# Reading an Interface, Mutation by Mutation: A Minibinder on an RNA 2'-Phosphotransferase

The target is the probable RNA 2'-phosphotransferase from Bacillales.

Target sequence: MLNHTAEVSLSKFMTKLLRHTPAEYGLLLDPEDGSCLLEDLQRVIHAAPKWAGITEEDIRQVVRNSEKQRFAIEEDRIKARYGHSHAKLAYEPGVPPEVLYHGTHQAALPSIFKEGLLPMGRQYVHLSEGLHFASLAGSRRGKLILLAVDTVKAVHLGVTFYYAGNEVWLSEPVPPACIALREEP

Starting binder sequence: QDYFDEEEFQELLSKMREYFSKNSKLSDRELEEFFDDFEEEYEESGKIDYDNMQAFFLEIQIAQ

In silico complex, binder last:
């Protein structure tokens, strides 16, 4: 049985999976009602080392103890009771803008220019049409480095891009040859 | 290697909270859930870098 702290933490992770970004973790939800099999949810949760020991009964415990009735289990399926209409259920391949951006830090550059942009614990590389994150992060003591991704070259090299909405793109790993430092005007 | 210390983490997180509070279709409750989960990740590992912060920012962008 999970203690209270673990229940709260798992509940938050289940909310991310069932209501916000299931596709980021390879979880497929029913497009009509937002449900998935309990075993599929458990499989995805197990991919996080923190949760490797989570049982189906632990998930049922979180559902039973949820004060706001955030989840519903019916037979072998689970869903969020509300908010799943915002969930990104799948990403469609698309034709990206000719340039996309990725912010990083100085210490990551040698690895990026040697190996490319890698998903790093997520399913996809995250890229942006705009510079909103860079604008927020640029006021830090450490220097934010902006990378420009040549998407035309990347597509020719076989990279698939997915539009995730709201100026966000997701991709398979991006080869170093497609990556350049963005120069300020 | 280039991990945020707590002051740096909270400073950028606060800017992100302000940004999304003004620019997101998500409710205050929904935003709070995203931020609480990420803060817990930082408290458990202490290993959050720019790439993690950027991925988190973009996850909220995707969800709205």
């Amino acid at each position: 049985m999970l203690n209270h702290t673990a229940e709260v933490s798992l509940s938050k992770f289940m909310t991310k999976l069932l209501r916000h970004t299931p596709a980021e973790y390879g979880l497929l939800l029913d497009p009509e009602d937002g449900s998935c099999l309990l075993e599929d949810l458990q499989r995805v949760i197990h991919a996080a080392p923190k949760w490797a020991g989570i049982t189906e009964e632990d998930i049922r415990q979180v559902v039973r103890n949820s004060e706001k009735q955030r989840f519903a289990i019916e037979e072998d399926r689970i869903k969020a009771r509300y908010g799943h209409s915002h969930a990104k259920l799948a990403y469609e391949p698309g034709v990206p803008p000719e340039v996309l951006y990725h912010g990083t830090h100085q210490a990551a550059l040698p690895s990026i220019f040697k190996e490319g942009l890698l998903p790093m614990g997520r399913q996809y590389v995250h890229l942006s049409e705009g510079l909103h994150f860079a604008s927020l992060a640029g006021s830090r003591r450490g220097k934010l480095i902006l990378l420009a991704v040549d998407t035309v070259k990347a597509v020719h090299l076989g990279v698939t891009f997915y539009y995730a909405g709201n100026e966000v793109w997701l991709s398979e790993p991006v080869p170093p040859a497609c990556i350049a430092l963005r120069e300020e005007p | 290697q280039d991990y945020f210390d707590e002051e740096e983490f909270q400073e950028l997180l606060s800017k992100m909270r302000e940004y999304f509070s003004k620019n997101s279709k998500l409710s205050d409750r929904e935003l709070e859930e995203f931020f609480d989960d990420f803060e817990e990740e930082y408290e458990e590992s202490g290993k959050i870098d720019y790439d993690n912060m950027q991925a988190f920012f973009l996850e909220i962008q995707i969800a709205q």

Structures and effects alike are computed here, and no experiment has confirmed them.

## 1. D51E/N52D

The D51E/N52D mutant, modelled in complex with the target, is seemingly a stronger binder than the starting design. Both mutations sit near the start of the binder's helix 3. Asp51 hydrogen-bonds to the target's Thr104; Glu51 keeps that bond and also rests against Thr104. Asn52 has no lasting partner, whereas Asp52 forms a salt bridge with the target's Arg122. A likely reason is the new pairing of opposite charges, though the two mutations are not separated. Both are carried forward, and this mutant becomes the current lead.

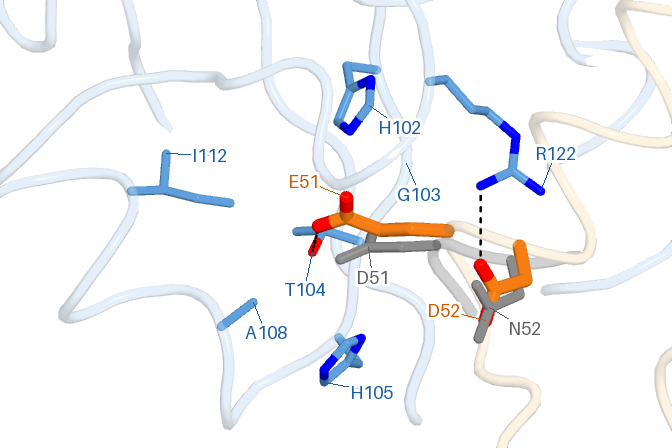
Close-up of D51E/N52D near target residues Thr104 and Arg122, with the old side chains in gray, the new ones in orange and the target's residues in blue. Here and below, any dashes link polar atoms that lie close in one sampled model; the discussion ignores those that don't recur across predictions.

## 2. E11A/E33D/Y50R/E51L

For binding to the target, E11A/E33D/Y50R/E51L is predicted to be strongly detrimental. In the current lead, Tyr50 on helix 3 lies against the target's Phe133, Ala137, Lys143 and Leu144. Arg50 keeps only Leu144 from that group, adding Gly142 and a hydrogen bond to its backbone. Leu51 still touches Thr104, and now His105, but loses the hydrogen bond to Thr104. On helix 2, Asp33 gives up Glu33's salt bridge with the target's Arg70. Position 11 has no lasting contact either way. Arg50 probably suits this patch poorly because it brings a positive charge close to Lys143. The lead is unchanged.

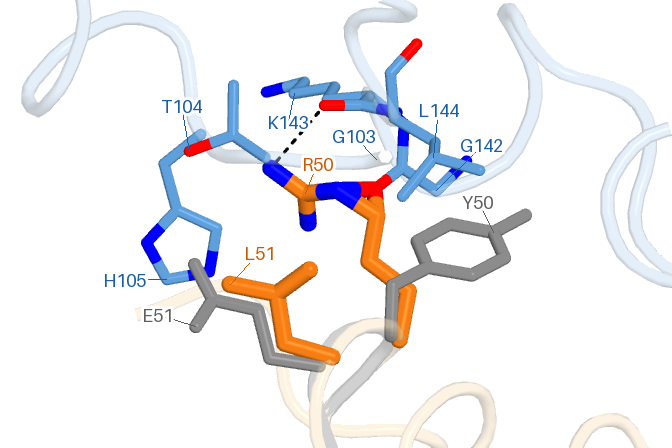
Close-up of Y50R and E51L near target residues Thr104, Gly142, Lys143 and Leu144, with the old binder laid onto the new pose.

## 3. F4E/F57T

Once the F4E/F57T mutant is considered, binding to the target is expected to fall far below that of the current lead. Phe57, on helix 3, nestles against the target's His132, Phe133 and Leu136; Thr57 reaches only Phe133. In the loop before helix 1, Phe4 leans on the target's Arg140, while Glu4 finds no stable partner despite its opposite charge. The binder's Leu12 and Met16 also lose contacts in the Phe133 to Ala137 region. The smaller, more polar Thr57 probably leaves this greasy surface poorly covered. The lead stays as it was.

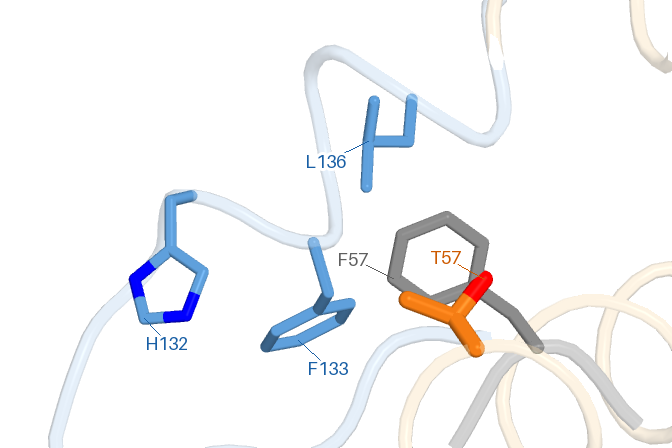
Close-up of F57T beside target residues His132, Phe133 and Leu136.

## 4. F4L/F34M/E41K/D52N

The F4L/F34M/E41K/D52N mutant, modelled in complex with the target, is seemingly a weaker binder than the current lead. D52N undoes one of the mutations carried forward earlier, and the salt bridge with the target's Arg122 goes with it. Leu4 no longer touches Arg140. On helix 2, Met34 gains contact with the target's His20, but Lys41 places a positive charge near the target's Lys16. The charge changes at 52 and 41 both look unfavorable, although four mutations together cannot say which matters most. The lead is kept.

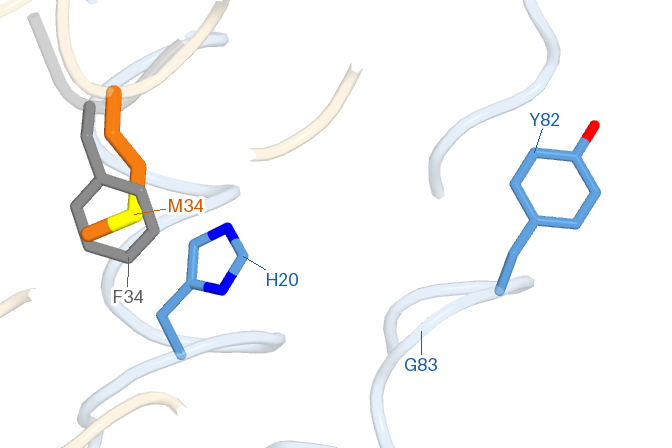
Close-up of F34M near target residues His20, Tyr82 and Gly83.

## 5. F57W/E59K

For binding to the target, F57W/E59K is predicted to be strongly detrimental. Trp57 touches the same three target residues as Phe57: His132, Phe133 and Leu136. Further along helix 3, Glu59 forms a salt bridge with the target's Arg122, and Lys59 has only slight contact with His20. Elsewhere, the binder's Tyr50 loses Ala137 and Gln54 loses its packing against His102. The clearest inference is that a positive Lys59 cannot pair with a positive Arg122; how much the bulkier Trp57 adds is unresolved. The lead does not change.

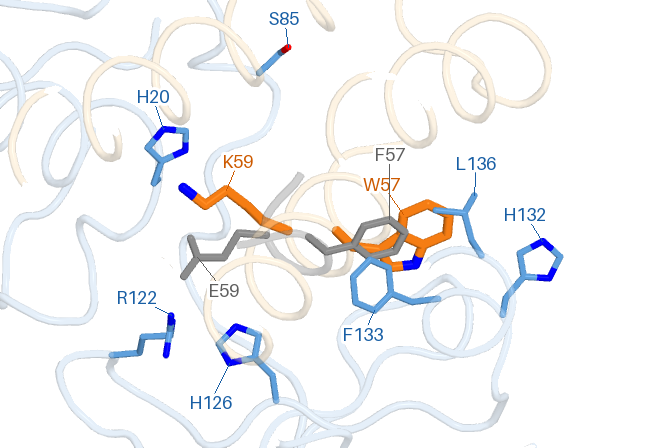
Close-up of F57W and E59K near target residues Arg122, His132, Phe133 and Leu136.

## 6. K15H/Q54H

Once the K15H/Q54H mutant is considered, binding to the target is expected to stay about level with the current lead. On helix 1, Lys15 and His15 both graze the target's Leu136. On helix 3, Gln54 hydrogen-bonds to the target's His102 and to the backbone of Gly103. His54 keeps the Gly103 bond and the packing against His102, Gly103 and Phe133, losing only the bond to His102. That largely preserved contact set probably explains the small effect. Neither mutation is carried forward.

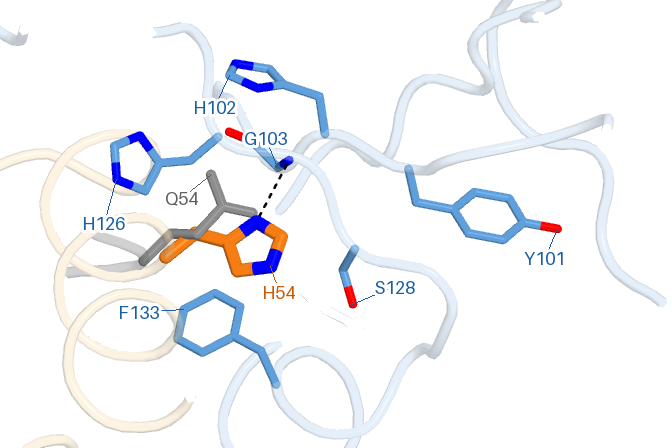
Close-up of Q54H near target residues His102, Gly103 and Phe133.

## 7. E44D/D49N/Q54H/I62K

The E44D/D49N/Q54H/I62K mutant, modelled in complex with the target, is seemingly a weaker binder than the current lead. Several new contacts look helpful on paper. Late in helix 3, Lys62 keeps Ile62's packing against the target's Ala164 and Val168, and adds a salt bridge with Glu24 and a hydrogen bond to His126. Asn49, in the loop before helix 3, gains a hydrogen bond to His105. Asp44 makes only slight contact with Lys50. Against this, His54 loses touch with His102, and Glu51 loses its hydrogen bond to Thr104. A charged Lys62 may fit poorly beside nonpolar Ala164 and Val168, but the contacts do not settle the matter. The lead stands.

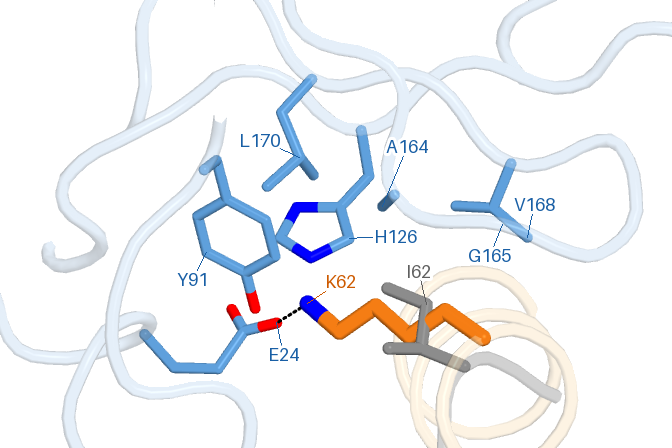
Close-up of I62K near target residues Glu24, His126, Ala164 and Val168.

## 8. E32Y/E33I/Y50I/D52W

For binding to the target, E32Y/E33I/Y50I/D52W is predicted to be strongly detrimental. Ile50 touches the target's Thr104, His105, Lys143 and Leu144 but gives up Phe133 and Ala137, which Tyr50 covers. Trp52 lies against Arg122 without the salt bridge that Asp52 makes. Ile33 likewise trades a salt bridge with Arg70 for simple packing, and leaves Tyr82. Tyr32 has no lasting contact, and neither did Glu32. A shared theme is the loss of negative charge opposite two target arginines, a plausible source of the drop. The lead remains in place.

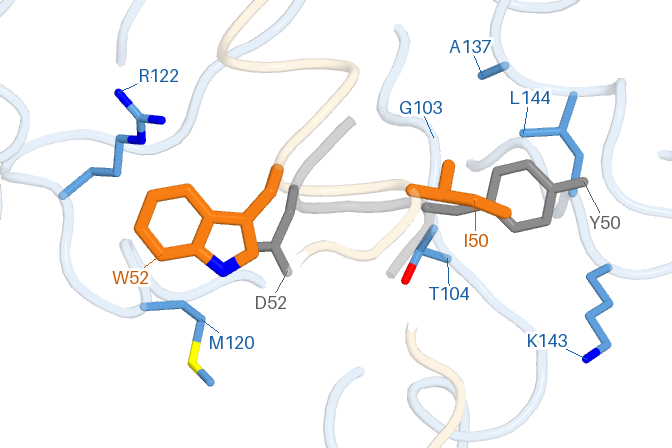
Close-up of Y50I and D52W near target residues Thr104, Arg122, Lys143 and Leu144.

## 9. Q54S/F57W

Once the Q54S/F57W mutant is considered, binding to the target is expected to fall far below that of the current lead. Ser54 touches only the target's Phe133, so both of Gln54's hydrogen bonds, to His102 and to the backbone of Gly103, disappear. Trp57 again covers His132, Phe133 and Leu136, just as Phe57 does. Around them, the binder's Tyr19 loses Leu136 and Ile62 loses Ala164. Serine is probably too short to replace glutamine here, while the part played by Trp57 stays open. The lead is retained.

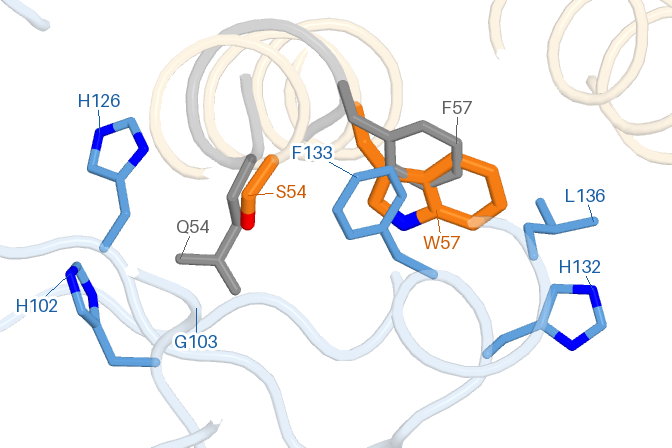
Close-up of Q54S and F57W near target residues His102, Gly103, His132, Phe133 and Leu136.

## 10. R29Q/E51R

The R29Q/E51R mutant, modelled in complex with the target, is seemingly a weaker binder than the current lead. Arg51 still lies against the target's Thr104 and adds His105, but the hydrogen bond that Glu51 makes to Thr104 is gone. On helix 2, Gln29 only skims Lys68 and Arg70. Other binder residues gain polar contacts, including a salt bridge from Asp37 to the target's Lys16, yet these do not rescue the prediction. The lost hydrogen bond is the likeliest cause. The lead is not replaced.

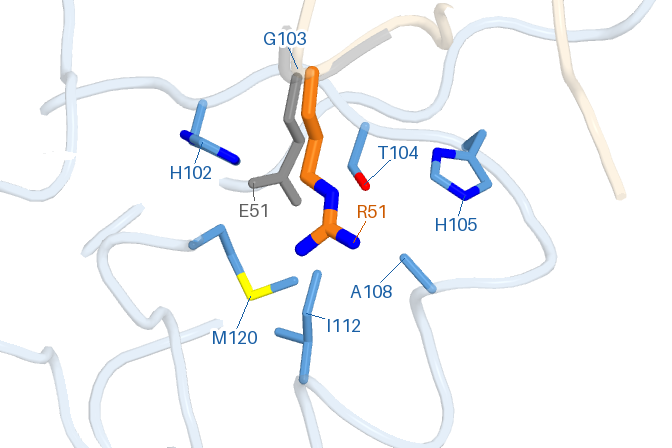
Close-up of E51R near target residues Thr104 and His105.

## 11. Y50N/L58A

For binding to the target, Y50N/L58A is predicted to be detrimental. Asn50 makes plenty of polar contacts: hydrogen bonds to Arg140 and to the backbones of Thr104 and Lys143. What it loses is Tyr50's packing against Phe133 and Ala137. Further along helix 3, Leu58 sits against the target's His126 and Val168, while Ala58 reaches only Val168. Both mutations shrink a side chain over partly nonpolar surface, and new hydrogen bonds probably do not make up for it. The lead holds.

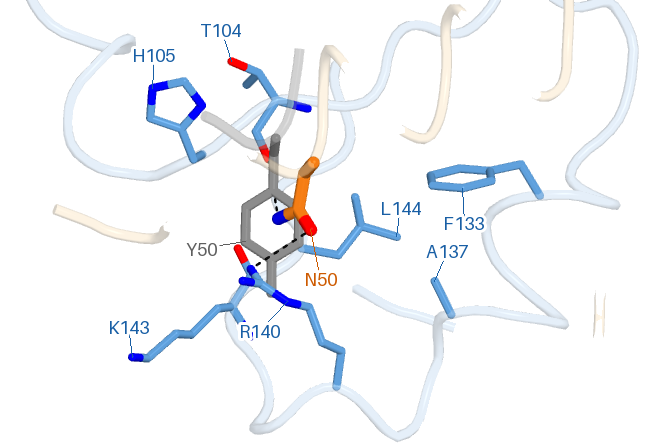
Close-up of Y50N near target residues Thr104, Phe133, Arg140 and Lys143.

## 12. E8W/E33D/E44Y/D52Y

Once the E8W/E33D/E44Y/D52Y mutant is considered, binding to the target is expected to decrease relative to the current lead. On helix 1, Trp8 still leans on the target's Arg140 but cannot form Glu8's salt bridge. Tyr52 similarly loses the salt bridge with Arg122 and only brushes it. Asp33, one carbon shorter than Glu33, no longer pairs with Arg70. Tyr44 does gain contact with Lys16. Three salt bridges vanish at once, a reasonable explanation that still leaves their individual weights unknown. The lead is untouched.

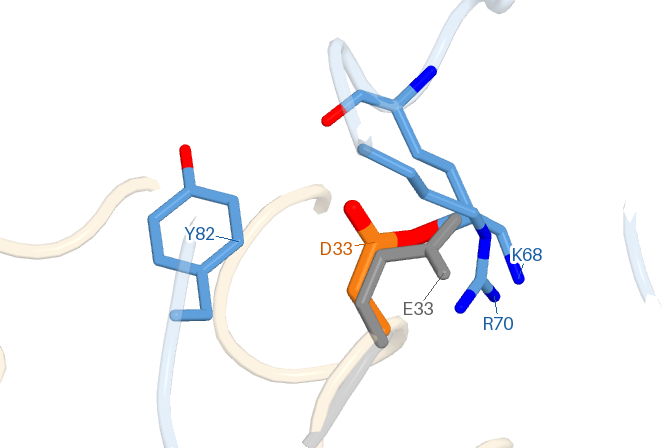
Close-up of E33D near target residues Arg70 and Tyr82.

## 13. E8S/E41K

The E8S/E41K mutant, modelled in complex with the target, is seemingly a stronger binder than the current lead. Glu8 packs against the target's Arg140 and forms a salt bridge with it; Ser8 does neither. On helix 2, position 41 has no lasting contact before or after the mutation. The contacts therefore do not explain the gain, and nothing shows which mutation is responsible. E41K also appeared earlier in a weaker combination, so its effect may depend on its companions. Both mutations are carried forward into a new current lead.

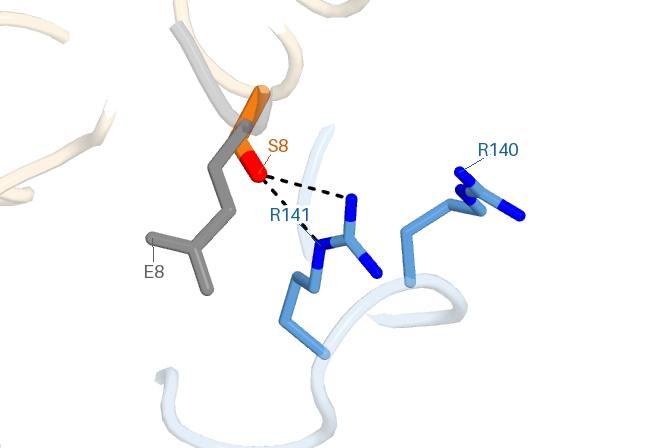
Close-up of E8S near target residues Arg140 and Arg141.

## 14. E30K/K41E/E51D/L58M

For binding to the target, E30K/K41E/E51D/L58M is predicted to be detrimental. Glu51 hydrogen-bonds to the target's His102 and Thr104; Asp51 only skims that area. Met58 covers more than Leu58 does, adding Leu127 and Ser128 to His126 and Val168. Lys30 has slight contact with Tyr82, and Glu41, which reverses a mutation just adopted, makes slight contact with Lys16, His20 and Thr21. Aspartate's shorter side chain probably costs the hydrogen bonds at position 51. The lead is unaltered.

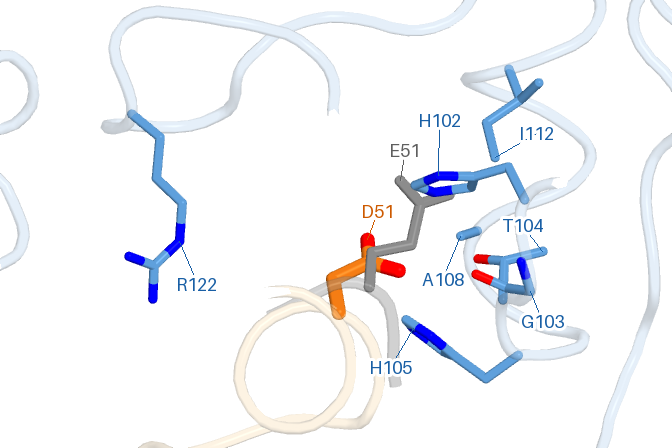
Close-up of E51D near target residues His102, Gly103 and Thr104.

## 15. A55Q/Q61V

Once the A55Q/Q61V mutant is considered, binding to the target is expected to fall far below that of the current lead. On helix 3, Gln55 keeps Ala55's contact with the target's Arg122 and adds a hydrogen bond to His126. Val61 keeps its own backbone's hydrogen bond to Asn166, but cannot replace the one that Gln61's side chain makes to the backbone of Asn166. The whole binder also shifts, and Asp36 loses a salt bridge with Lys68. The larger Gln55 may contribute to the shift, but the contacts cannot confirm it. The lead survives.

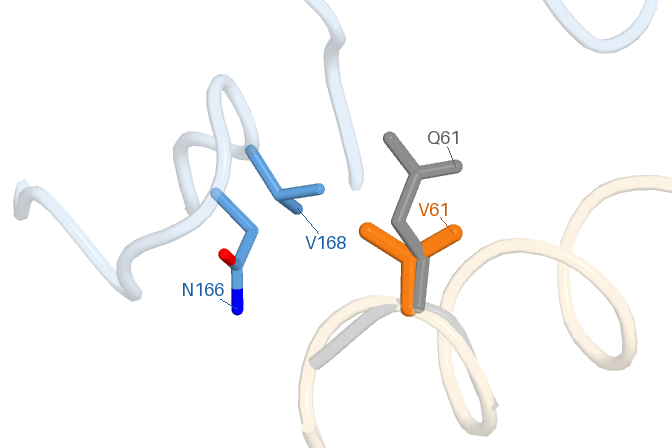
Close-up of Q61V near target residues Asn166 and Val168, with the old binder laid onto the new pose.

## 16. S8E/R29K/F34W/Y50L

The S8E/R29K/F34W/Y50L mutant, modelled in complex with the target, is seemingly a stronger binder than the current lead. Glu8 returns, and with it the salt bridge to the target's Arg140. Leu50 leaves Ala137 and Lys143 but keeps Phe133 and Leu144, and adds Gly103 and Thr104. On helix 2, Lys29 and Trp34 have no lasting contacts. Nonpolar Leu50 plausibly suits Phe133 and Leu144, though the gain cannot be assigned to any one mutation. All four are carried forward in a new current lead.

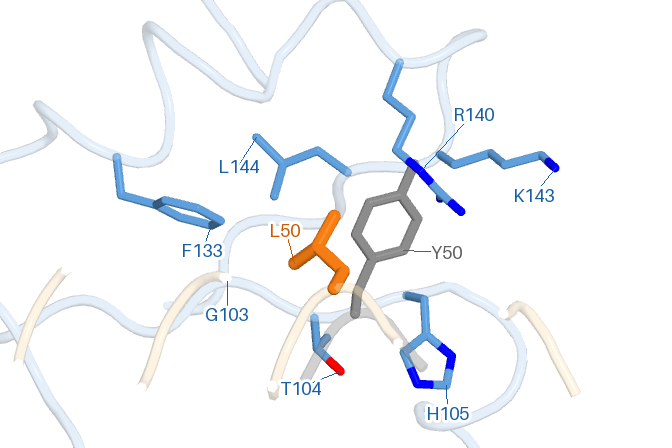
Close-up of Y50L near target residues Gly103, Thr104, Phe133 and Leu144.

## 17. E44A/Q61Y

For binding to the target, E44A/Q61Y is predicted to be detrimental. On helix 2, Glu44 rests against the target's Lys12, and Ala44 is too short to do so. Tyr61 gains packing against His132 and a hydrogen bond to it, while losing the side-chain hydrogen bond to the backbone of Asn166. Meanwhile the binder's Tyr19 loses His132, so Tyr61 may be taking over a contact the design already had. The lead carries on.

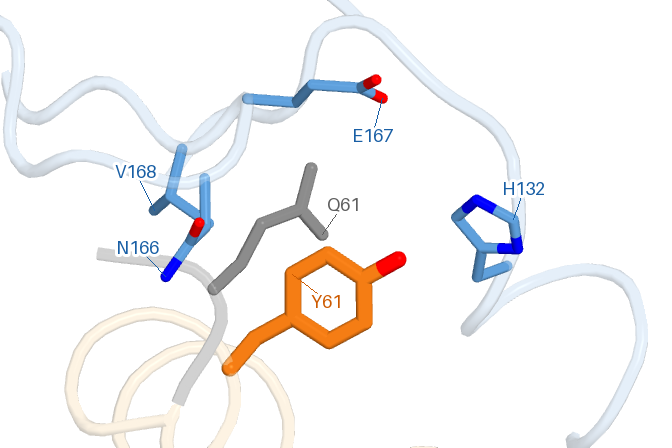
Close-up of Q61Y near target residues His132, Asn166 and Val168.

## 18. Q54L/F57P

Once the Q54L/F57P mutant is considered, binding to the target is expected to fall far below that of the current lead. Leu54 loses both of Gln54's hydrogen bonds, to His102 and to the backbone of Gly103. Pro57 touches only Leu136, abandoning His132 and Phe133. The binder shifts as well, and Phe4 leaves Arg140. Proline tends to disrupt helices, so placing it within helix 3 is a probable cause. The lead is again unchanged.

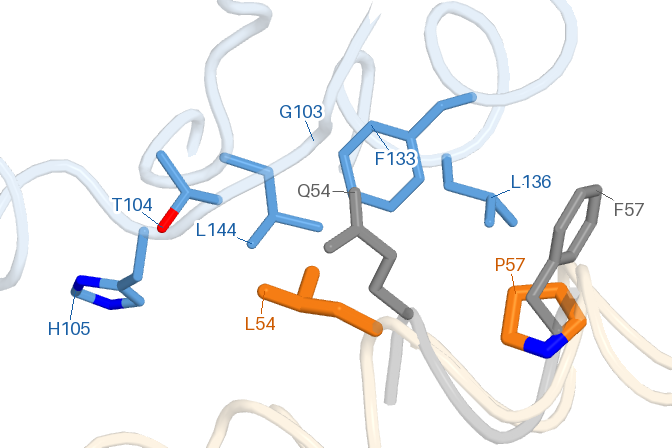
Close-up of Q54L and F57P near target residues Gly103, Thr104, Phe133 and Leu136, with the old binder laid onto the new pose.

## The final design

The best design overall is the S8E/R29K/F34W/Y50L mutant, predicted to bind far more strongly than the starting design. It differs from that start by R29K, F34W, E41K, Y50L, D51E and N52D; position 8 is glutamate once more.

Final binder sequence: QDYFDEEEFQELLSKMREYFSKNSKLSDKELEEWFDDFEEKYEESGKIDLEDMQAFFLEIQIAQ

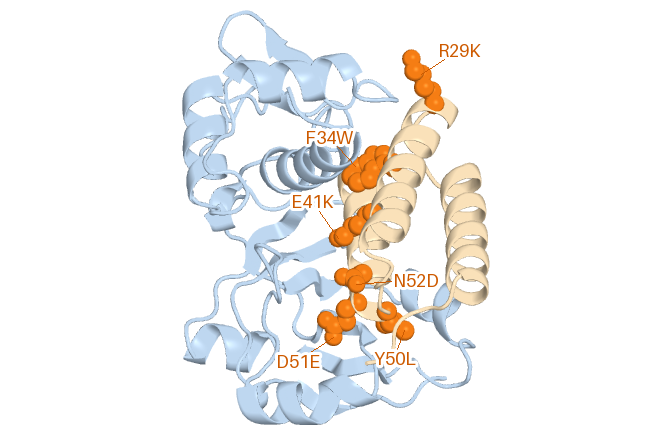
The whole final complex, with the target in pale blue, the binder in pale orange and the side chains that differ from the start as orange spheres.

## What this target wants from a binder

The predictions favor a helix 3 that alternates greasy and polar contacts. Position 57 favors phenylalanine against the target's His132, Phe133 and Leu136: threonine, tryptophan and proline all appear in much weaker mutants, though never alone. Position 50 favors a side chain that covers Phe133 and Leu144. Tyrosine and leucine both serve in leads, while arginine, isoleucine and asparagine appear only in weaker mutants. Leucine at 58 and isoleucine at 62 also look worth keeping.

Among the polar positions, 51 favors glutamate, which reaches Thr104, and 52 favors aspartate, which pairs with Arg122. Glutamate at 59 adds negative charge near Arg122 too. Position 54 favors glutamine; histidine is tolerated in one pairing, but serine and leucine accompany large losses. Glutamine at 61 holds the backbone of Asn166 better than valine or tyrosine. On helix 2, glutamate at 33 looks preferable to aspartate or isoleucine.

Some positions remain uncertain. Glutamate and serine at 8 both occur in leads, so the salt bridge with Arg140 may not be essential. Lysine at 41 belongs to the final design without any contact to explain it.

The predictions advise against positive charge facing Arg122 or Lys143, short side chains where reach matters, and proline within helix 3. They also suggest that extra hydrogen bonds are a poor trade for lost packing. Most mutations were tried in company, so these are preferences to test, not rules.